A minibinder against the toxin PasT

An exposed leucine on a helix of PasT, the persistence and stress-resistance toxin of Betaproteobacteria, marked the site occupied by a 71-residue, three-helix minibinder. All structures were predicted, and every outcome was computed from them rather than measured.

Target sequence: MTRVEKSVLVMYPALSMWQLVEDIPRYSEFLPWCSEAVIHEREAEHTKATIFINFHGLKQQFTTSNTSVAGERVLMELVEGPFQHLRGEFVFKALREDACKIEFVLEWTFSSKLLEKVVGPVFQHIANTMVDAFVSRADDLHSRGIRGY

Starting binder: DPNETAFERLEKVVEGAKNVSELYEGFKRFFRRLLEEHGGPLSEEEIADSFAELYSIAYTMFESHMKRLNQ

In silico complex, binder last:
């Protein structure tokens, strides 16, 4: 079981940061390892989505079933992919109207021991940079005058 | 290089191959070493499945590499 935990304080509303995580089809615009992200099902508090990875030609994909509480959390659970287990969570803790703490955890075990040796370090890099990528996206939207950032 | 990752070794196989035949031969050597280093008590079925899975990855990396060379 590999686990990554990250937390950061940002000067953006919790709702705004939650919206970035929920805007899955736009992941390819700012996650350099993400070649595509598609929603298969979406309801108010539930999303089924597939994330396509392309890192230096290494292509992988995985599908999650996400449970979400607006402005508060997103829980991600594995549906399909090269894992025996995968579970992730974003928690957005409002500190002020215009500031929040983001807590991210991702745990996984690859389904294949040999796949893990080749792909594991790449996926760990992806997991370790996830939160910073969303913060950078928020900074970019802010610089463009986008409402809420 | 004792600090070279398995992914880096695979990248070298991909980048060094001029065609699919060279990719496959290089991949077989890569996989044999990977199995020797990390294979442990894997069944024949698990080994075969891992070979197919990792070769598919290598092939996709090779396609991306060749596209870059043709630009």
């Amino acid at each position: 079981m590999t686990r990554v935990e990250k937390s950061v304080l940002v000067m953006y509303p919790a709702l705004s940061m939650w919206q970035l995580v929920e805007d899955i089809p736009r992941y390819s615009e700012f996650l350099p390892w993400c070649s595509e992200a598609v929603i298969h099902e979406r309801e108010a508090e539930h999303t089924k989505a597939t994330i396509f990875i392309n890192f230096h030609g290494l292509k992988q994909q995985f599908t999650t079933s996400n449970t979400s509480v607006a402005g508060e959390r997103v829980l991600m659970e594995l549906v399909e992919g090269p894992f025996q287990h995968l579970r992730g969570e974003f928690v957005f803790k409002a500190l002020r109207e215009d500031a929040c703490k983001i807590e991210f955890v991702l745990e996984w075990t690859f389904s294949s021991k040999l796949l893990e040796k080749v792909v594991g370090p790449v996926f760990q890099h992806i997991a370790n940079t996830m939160v910073d990528a969303f913060v950078s996206r928020a900074d970019d939207l802010h610089s463009r005058g986008i409402r809420g950032y | 290089d004792p600090n070279e990752t398995a992914f880096e070794r695979l990248e070298k196989v991909v980048e060094g191959a001029k065609n699919v035949s060279e990719l496959y031969e290089g991949f077989k050597r890569f996989f044999r070493r990977l199995l020797e280093e990390h294979g442990g008590p894997l069944s024949e079925e698990e080994i075969a499945d891992s070979f197919a899975e990792l070769y598919s990855i290598a092939y996709t990396m090779f396609e991306s590499h060749m596209k870059r060379l043709n630009q």

That leucine, the target's Leu114, was surrounded by binder residues Phe31, Leu34, Leu35, Leu42, Ser50 and Leu54. The target's nonpolar surface continued through Leu115, Val118 and Val122 to the strand residues Phe55 and Leu58, bordered by His56, serines and lysines. Each step mutated the baseline, the best design up to that point.

In step 1, the binder with F7V was predicted to be far weaker than the baseline. Phe7, on its first helix, had lain against target Phe55, Leu58, Val118 and Val122. Valine reached only Val118, and binder Glu11 lost its hydrogen bond to target His56. The side chain was apparently too short to span strand and helix.

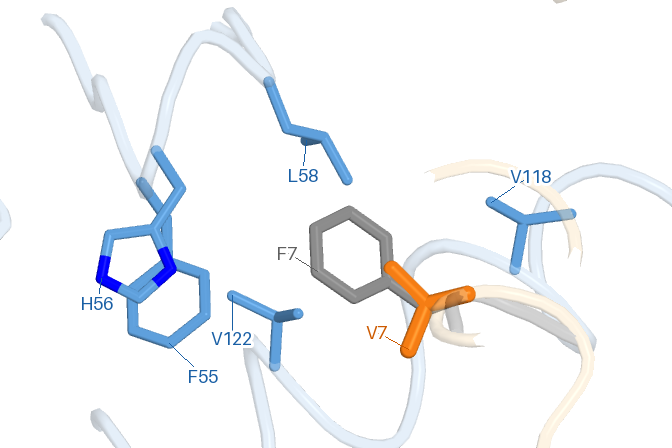
F7V, with the old side chain gray, the new one orange, and target Phe55, His56, Leu58, Val118 and Val122 blue. Throughout, dashed lines are the polar contacts of just the one model drawn; a bond that most other predictions lack is treated as absent in the text.

Against the baseline, step 2's F7W+H38D+E53F variant lost on predicted affinity. Binder Trp7 traded target Phe55 and Val118 for Val119, and the bond to target His56 disappeared. Binder Asp38 formed a salt bridge with target Lys117 and Phe53 reached target Pro82, seemingly without making up the difference.

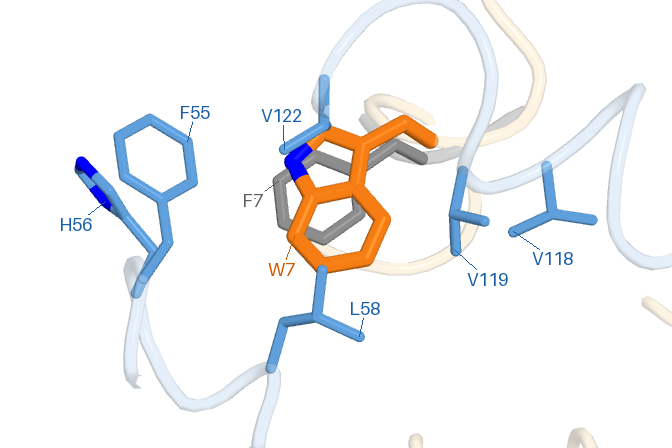
F7W beside target Phe55, Leu58, Val118, Val119 and Val122.

For T60D, step 3, the computed binding outlook was favorable, and it became the baseline. On the binder's third helix, threonine and aspartate both rested against target Lys59. The contacts did not explain the gain, though a negative charge near lysine may have helped.

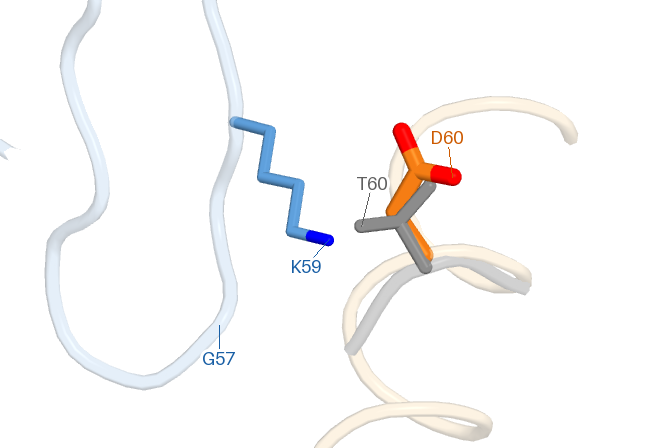
T60D beside target Gly57 and Lys59.

In step 4, the binder with F7Y+L35I+L54E was predicted to be much weaker. It had no reliable placement on the target. Binder Leu54 had covered target Leu114, Leu115 and Val118, where burying a carboxylate would probably be costly, but the other mutations may have contributed.

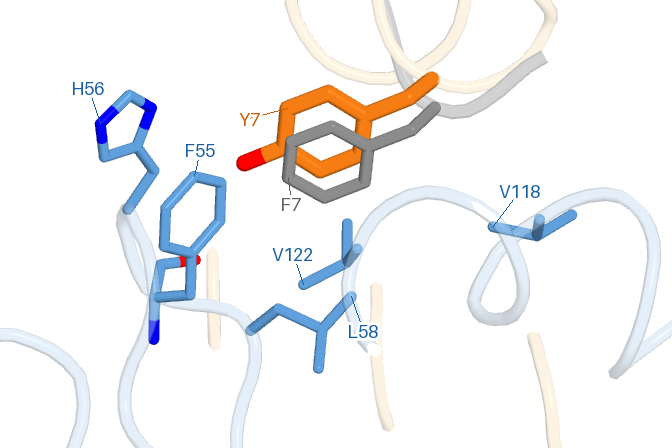
F7Y laid onto the earlier pose, with target Phe55, His56, Leu58, Val118 and Val122.

The V20P+G40E+E53R variant of step 5 won on predicted affinity and was carried forward. Glu40, in a binder loop, formed a salt bridge with target Lys113, which glycine had only grazed. On the third helix, Arg53 exchanged glutamate's contact with target Leu115 for a hydrogen bond to target Ser111. Binder position 20 had no lasting target contact before or after. Either new polar pairing could have supplied the gain.

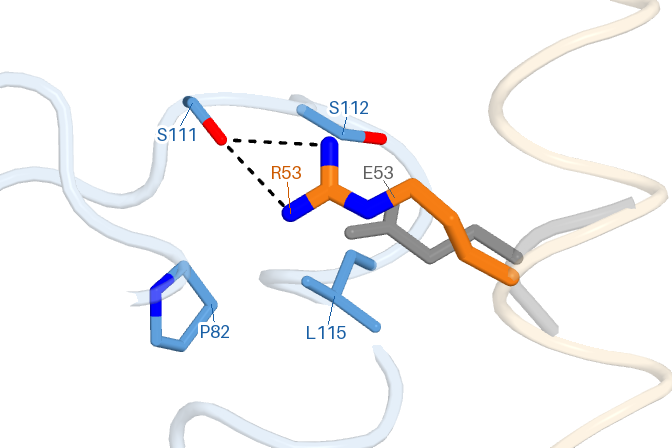
E53R among target Pro82, Ser111, Ser112 and Leu115.

For K18G+S21D+L35V+H38L, step 6, the modelled outlook was positive, giving a new baseline. Binder positions 18 and 21 made no steady contact, and Val35 still met target Leu114. On the second helix, Leu38 lay against target Lys113, Leu114 and Lys117, as histidine had. Leucine may have better suited that nonpolar side chain and the lysines' hydrocarbon stems, although its effect was not isolated.

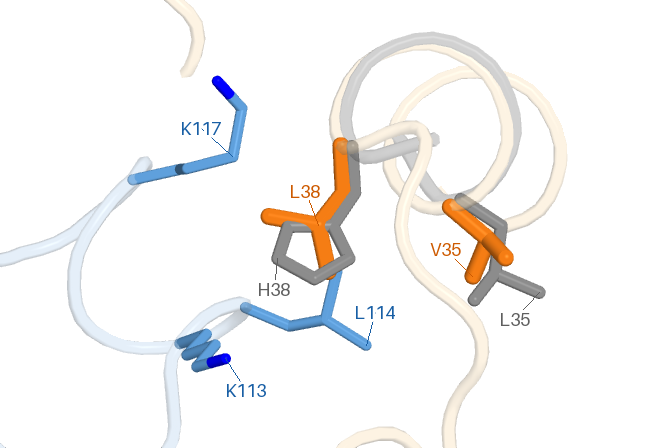
H38L and L35V beside target Lys113, Leu114 and Lys117.

In step 7, the binder with G18K+L38N+S50D+R53E was predicted to be weaker. Its Asn38 no longer reached target Lys113, Glu53 gave up target Ser111 for Leu115, and Val35 left target Leu114. Binder Asp50 preserved serine's hydrogen bond to target Ser112, so the cost plausibly arose at positions 38 and 53.

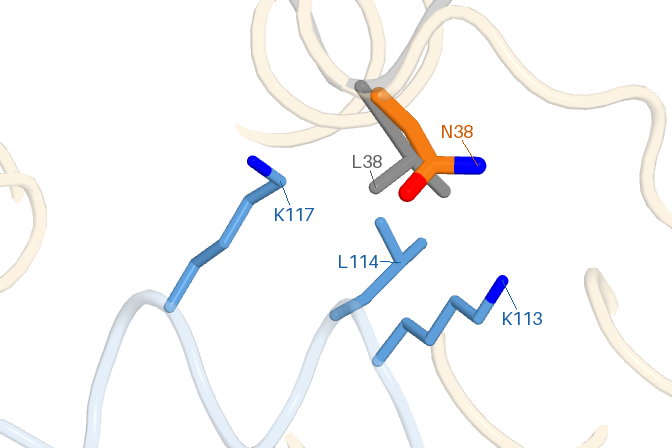
L38N beside target Lys113, Leu114 and Lys117.

Against the baseline, step 8's F7L+F31M+R53T variant lost on computed affinity. Binder Leu7 retained only target Leu58, Met31 scarcely reached target Leu114, and the hydrogen bonds to target Ser111 and His56 vanished. Aliphatic chains seemed to cover this surface less fully than the rings had.

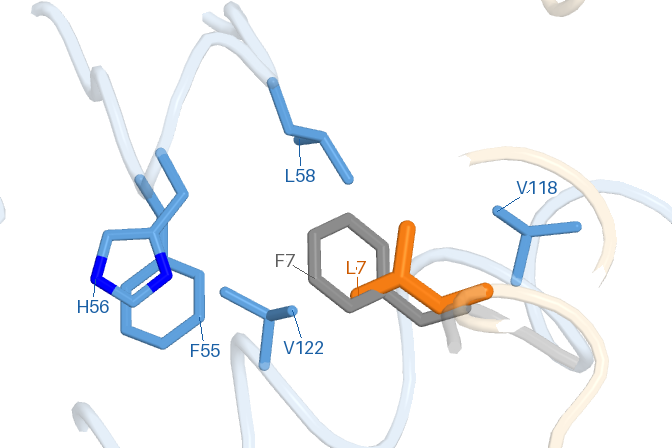
F7L beside target Phe55, His56, Leu58, Val118 and Val122.

For L54W, step 9, the predicted outlook was strongly negative. Leucine had fitted against target Leu114, Leu115 and Val118, whereas tryptophan yielded no dependable complex. The large indole probably could not be accommodated in this central position, despite being hydrophobic.

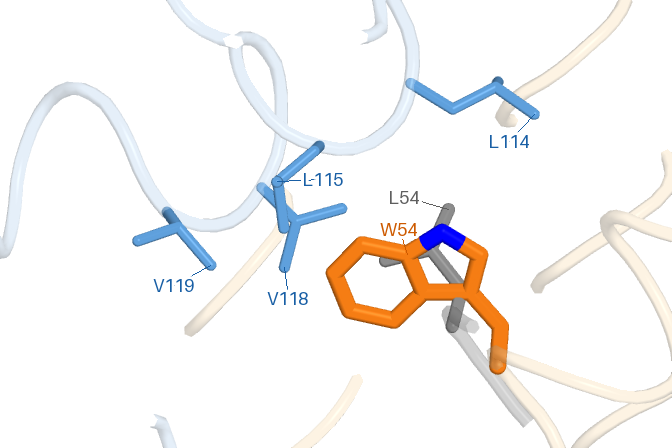
L54W with target Leu114, Leu115, Val118 and Val119.

In step 10, the binder with F31Y+R53T+M61Y was modelled as far weaker. Its Met61 had touched target Gly57 and Leu58, with a hydrogen bond between its backbone and that of Gly57. Tyr61 lay against target His56 and Gly57 without that bond. Binder Tyr31 kept target Leu114, but the bonds to target His56, Ser111 and Ser112 were lost, suggesting a widespread disturbance.

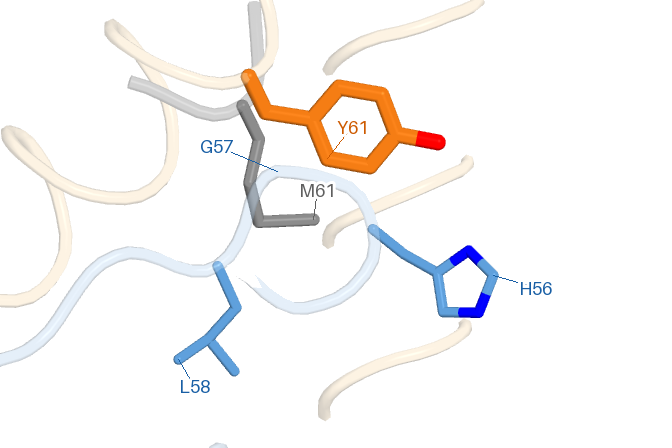
M61Y beside target His56, Gly57 and Leu58.

The M61S variant of step 11 lost heavily on predicted affinity. Serine hydrogen-bonded to the backbone of target Gly57 and Lys59 and still touched Leu58. However, binder Ile57 shifted from target Leu58 to Gln60, and binder Asp60 left target Lys59. New hydrogen bonds apparently could not replace the packing that methionine supported.

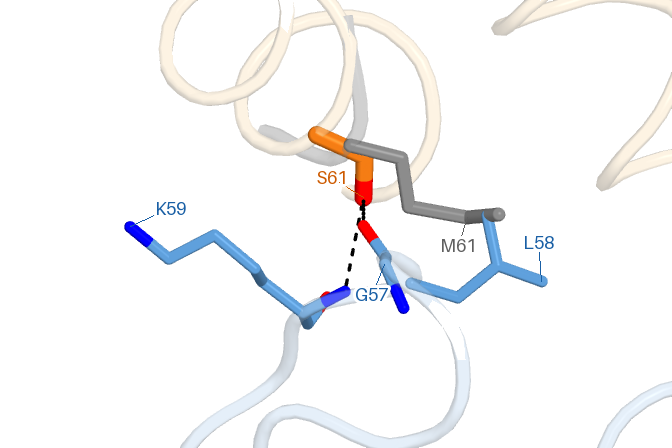
M61S, with the old binder laid onto the new pose beside target Gly57, Leu58 and Lys59.

For L10E+E11D+E46Q+R53Q, step 12, the computed outlook was very unfavorable. Binder Asp11, shorter than glutamate, lost target His56, and Gln53 merely brushed target Ser111. Binder positions 10 and 46 had been marginal contacts, so the missing hydrogen bonds were a likely cause, perhaps alongside the altered charges.

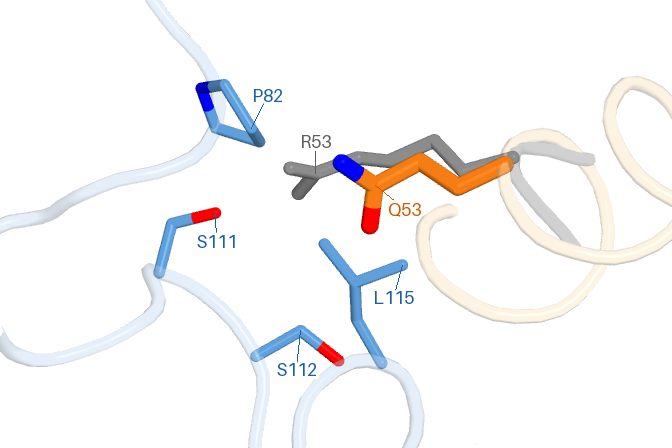
R53Q among target Pro82, Ser111, Ser112 and Leu115.

In step 13, the binder with F7W+F31Y+L38I+S64H was predicted to be weaker. Its Trp7 kept most of phenylalanine's partners, and His64 met target His56 and Gly57. Yet binder Ile38 lost target Lys113 and Lys117, and the hydrogen bonds to target His56 and Ser112 broke. The changed shapes may have displaced neighboring contacts.

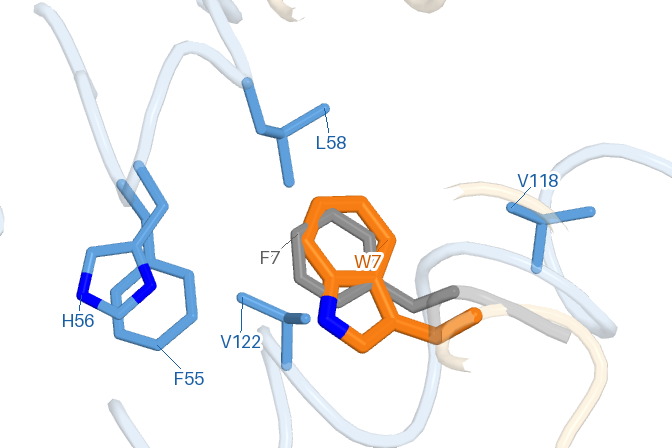
F7W beside target Phe55, His56, Leu58, Val118 and Val122.

Against the baseline, step 14's F7M+L10K+L34I+D60I variant lost by a wide margin on predicted affinity. No trustworthy pose emerged to explain why. The mutations had removed the binder's Phe7 ring and the acid beside target Lys59, reshaped a contact with target Leu114, and put a charge near target Val118.

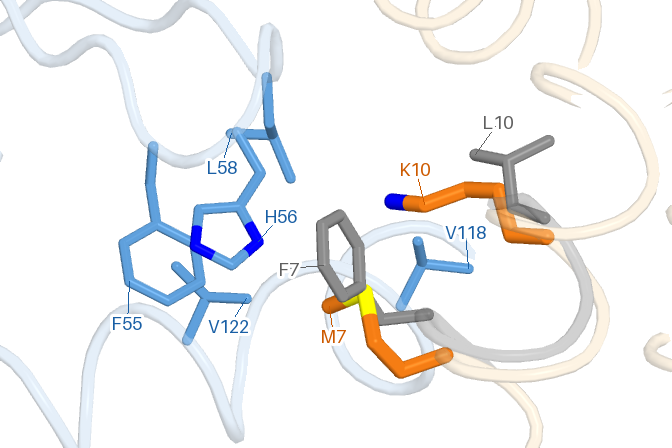
F7M and L10K laid onto the earlier pose, with target Phe55, His56, Leu58, Val118 and Val122.

For L34W, step 15, the modelled outlook was sharply negative. Leu34, on the binder's second helix, had contacted target Leu114, Lys117 and Val118. The variant adopted a different pose, with tryptophan against target Leu9, Val10 and Met11, presumably because the original site lacked room.

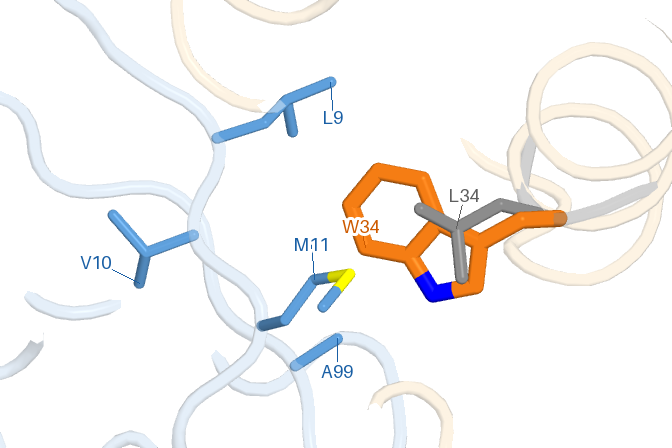
L34W, with the old binder laid onto the new pose near target Leu9, Val10, Met11 and Ala99.

In step 16, the binder with V35L was predicted to be comparable to the baseline, which was retained. Valine had rested on target Leu114, while leucine only skimmed it. The neutral reversal suggested that step 6 owed its gain to its other mutations.

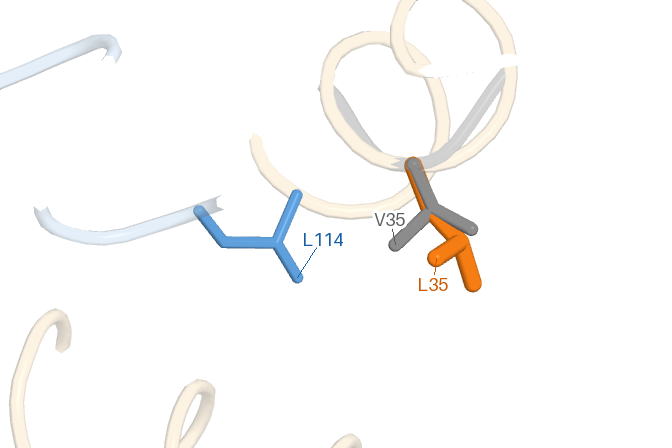
V35L beside target Leu114.

The best design was therefore that of step 6, carrying K18G+V20P+S21D+L35V+H38L+G40E+E53R+T60D. It had a confidently modelled interface and was predicted to bind far better than the start.

Final binder: DPNETAFERLEKVVEGAGNPDELYEGFKRFFRRLVEELGEPLSEEEIADSFARLYSIAYDMFESHMKRLNQ

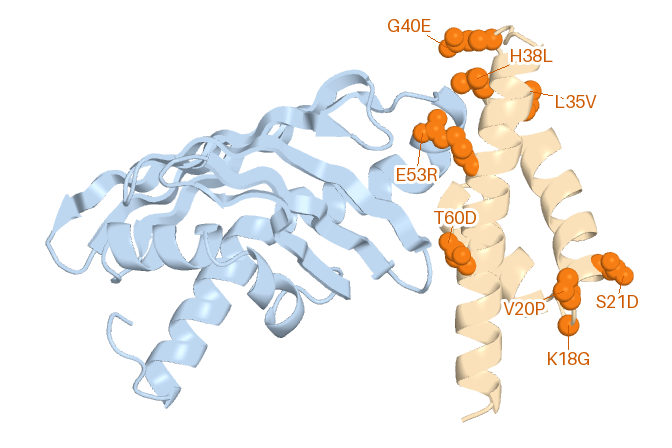
The final complex, with the target pale blue, the binder pale orange and the mutated side chains as orange spheres.

The predictions favored a closely fitted nonpolar center: binder Phe7 spanning the target's strand and helix, binder Leu34 and Leu54 against target Leu114 and Val118, and binder Met61 on target Gly57 and Leu58. At the rim they favored binder Asp60 near target Lys59 and, on evidence from combined mutations, Glu11 for target His56, Leu38 along the target's lysine stems, Glu40 for target Lys113 and Arg53 for target Ser111. Binder position 35 accepted valine or leucine. The clearest things to avoid in the binder were tryptophan at 34 or 54, valine at 7 and serine at 61, and no variant that replaced Phe7 matched its baseline.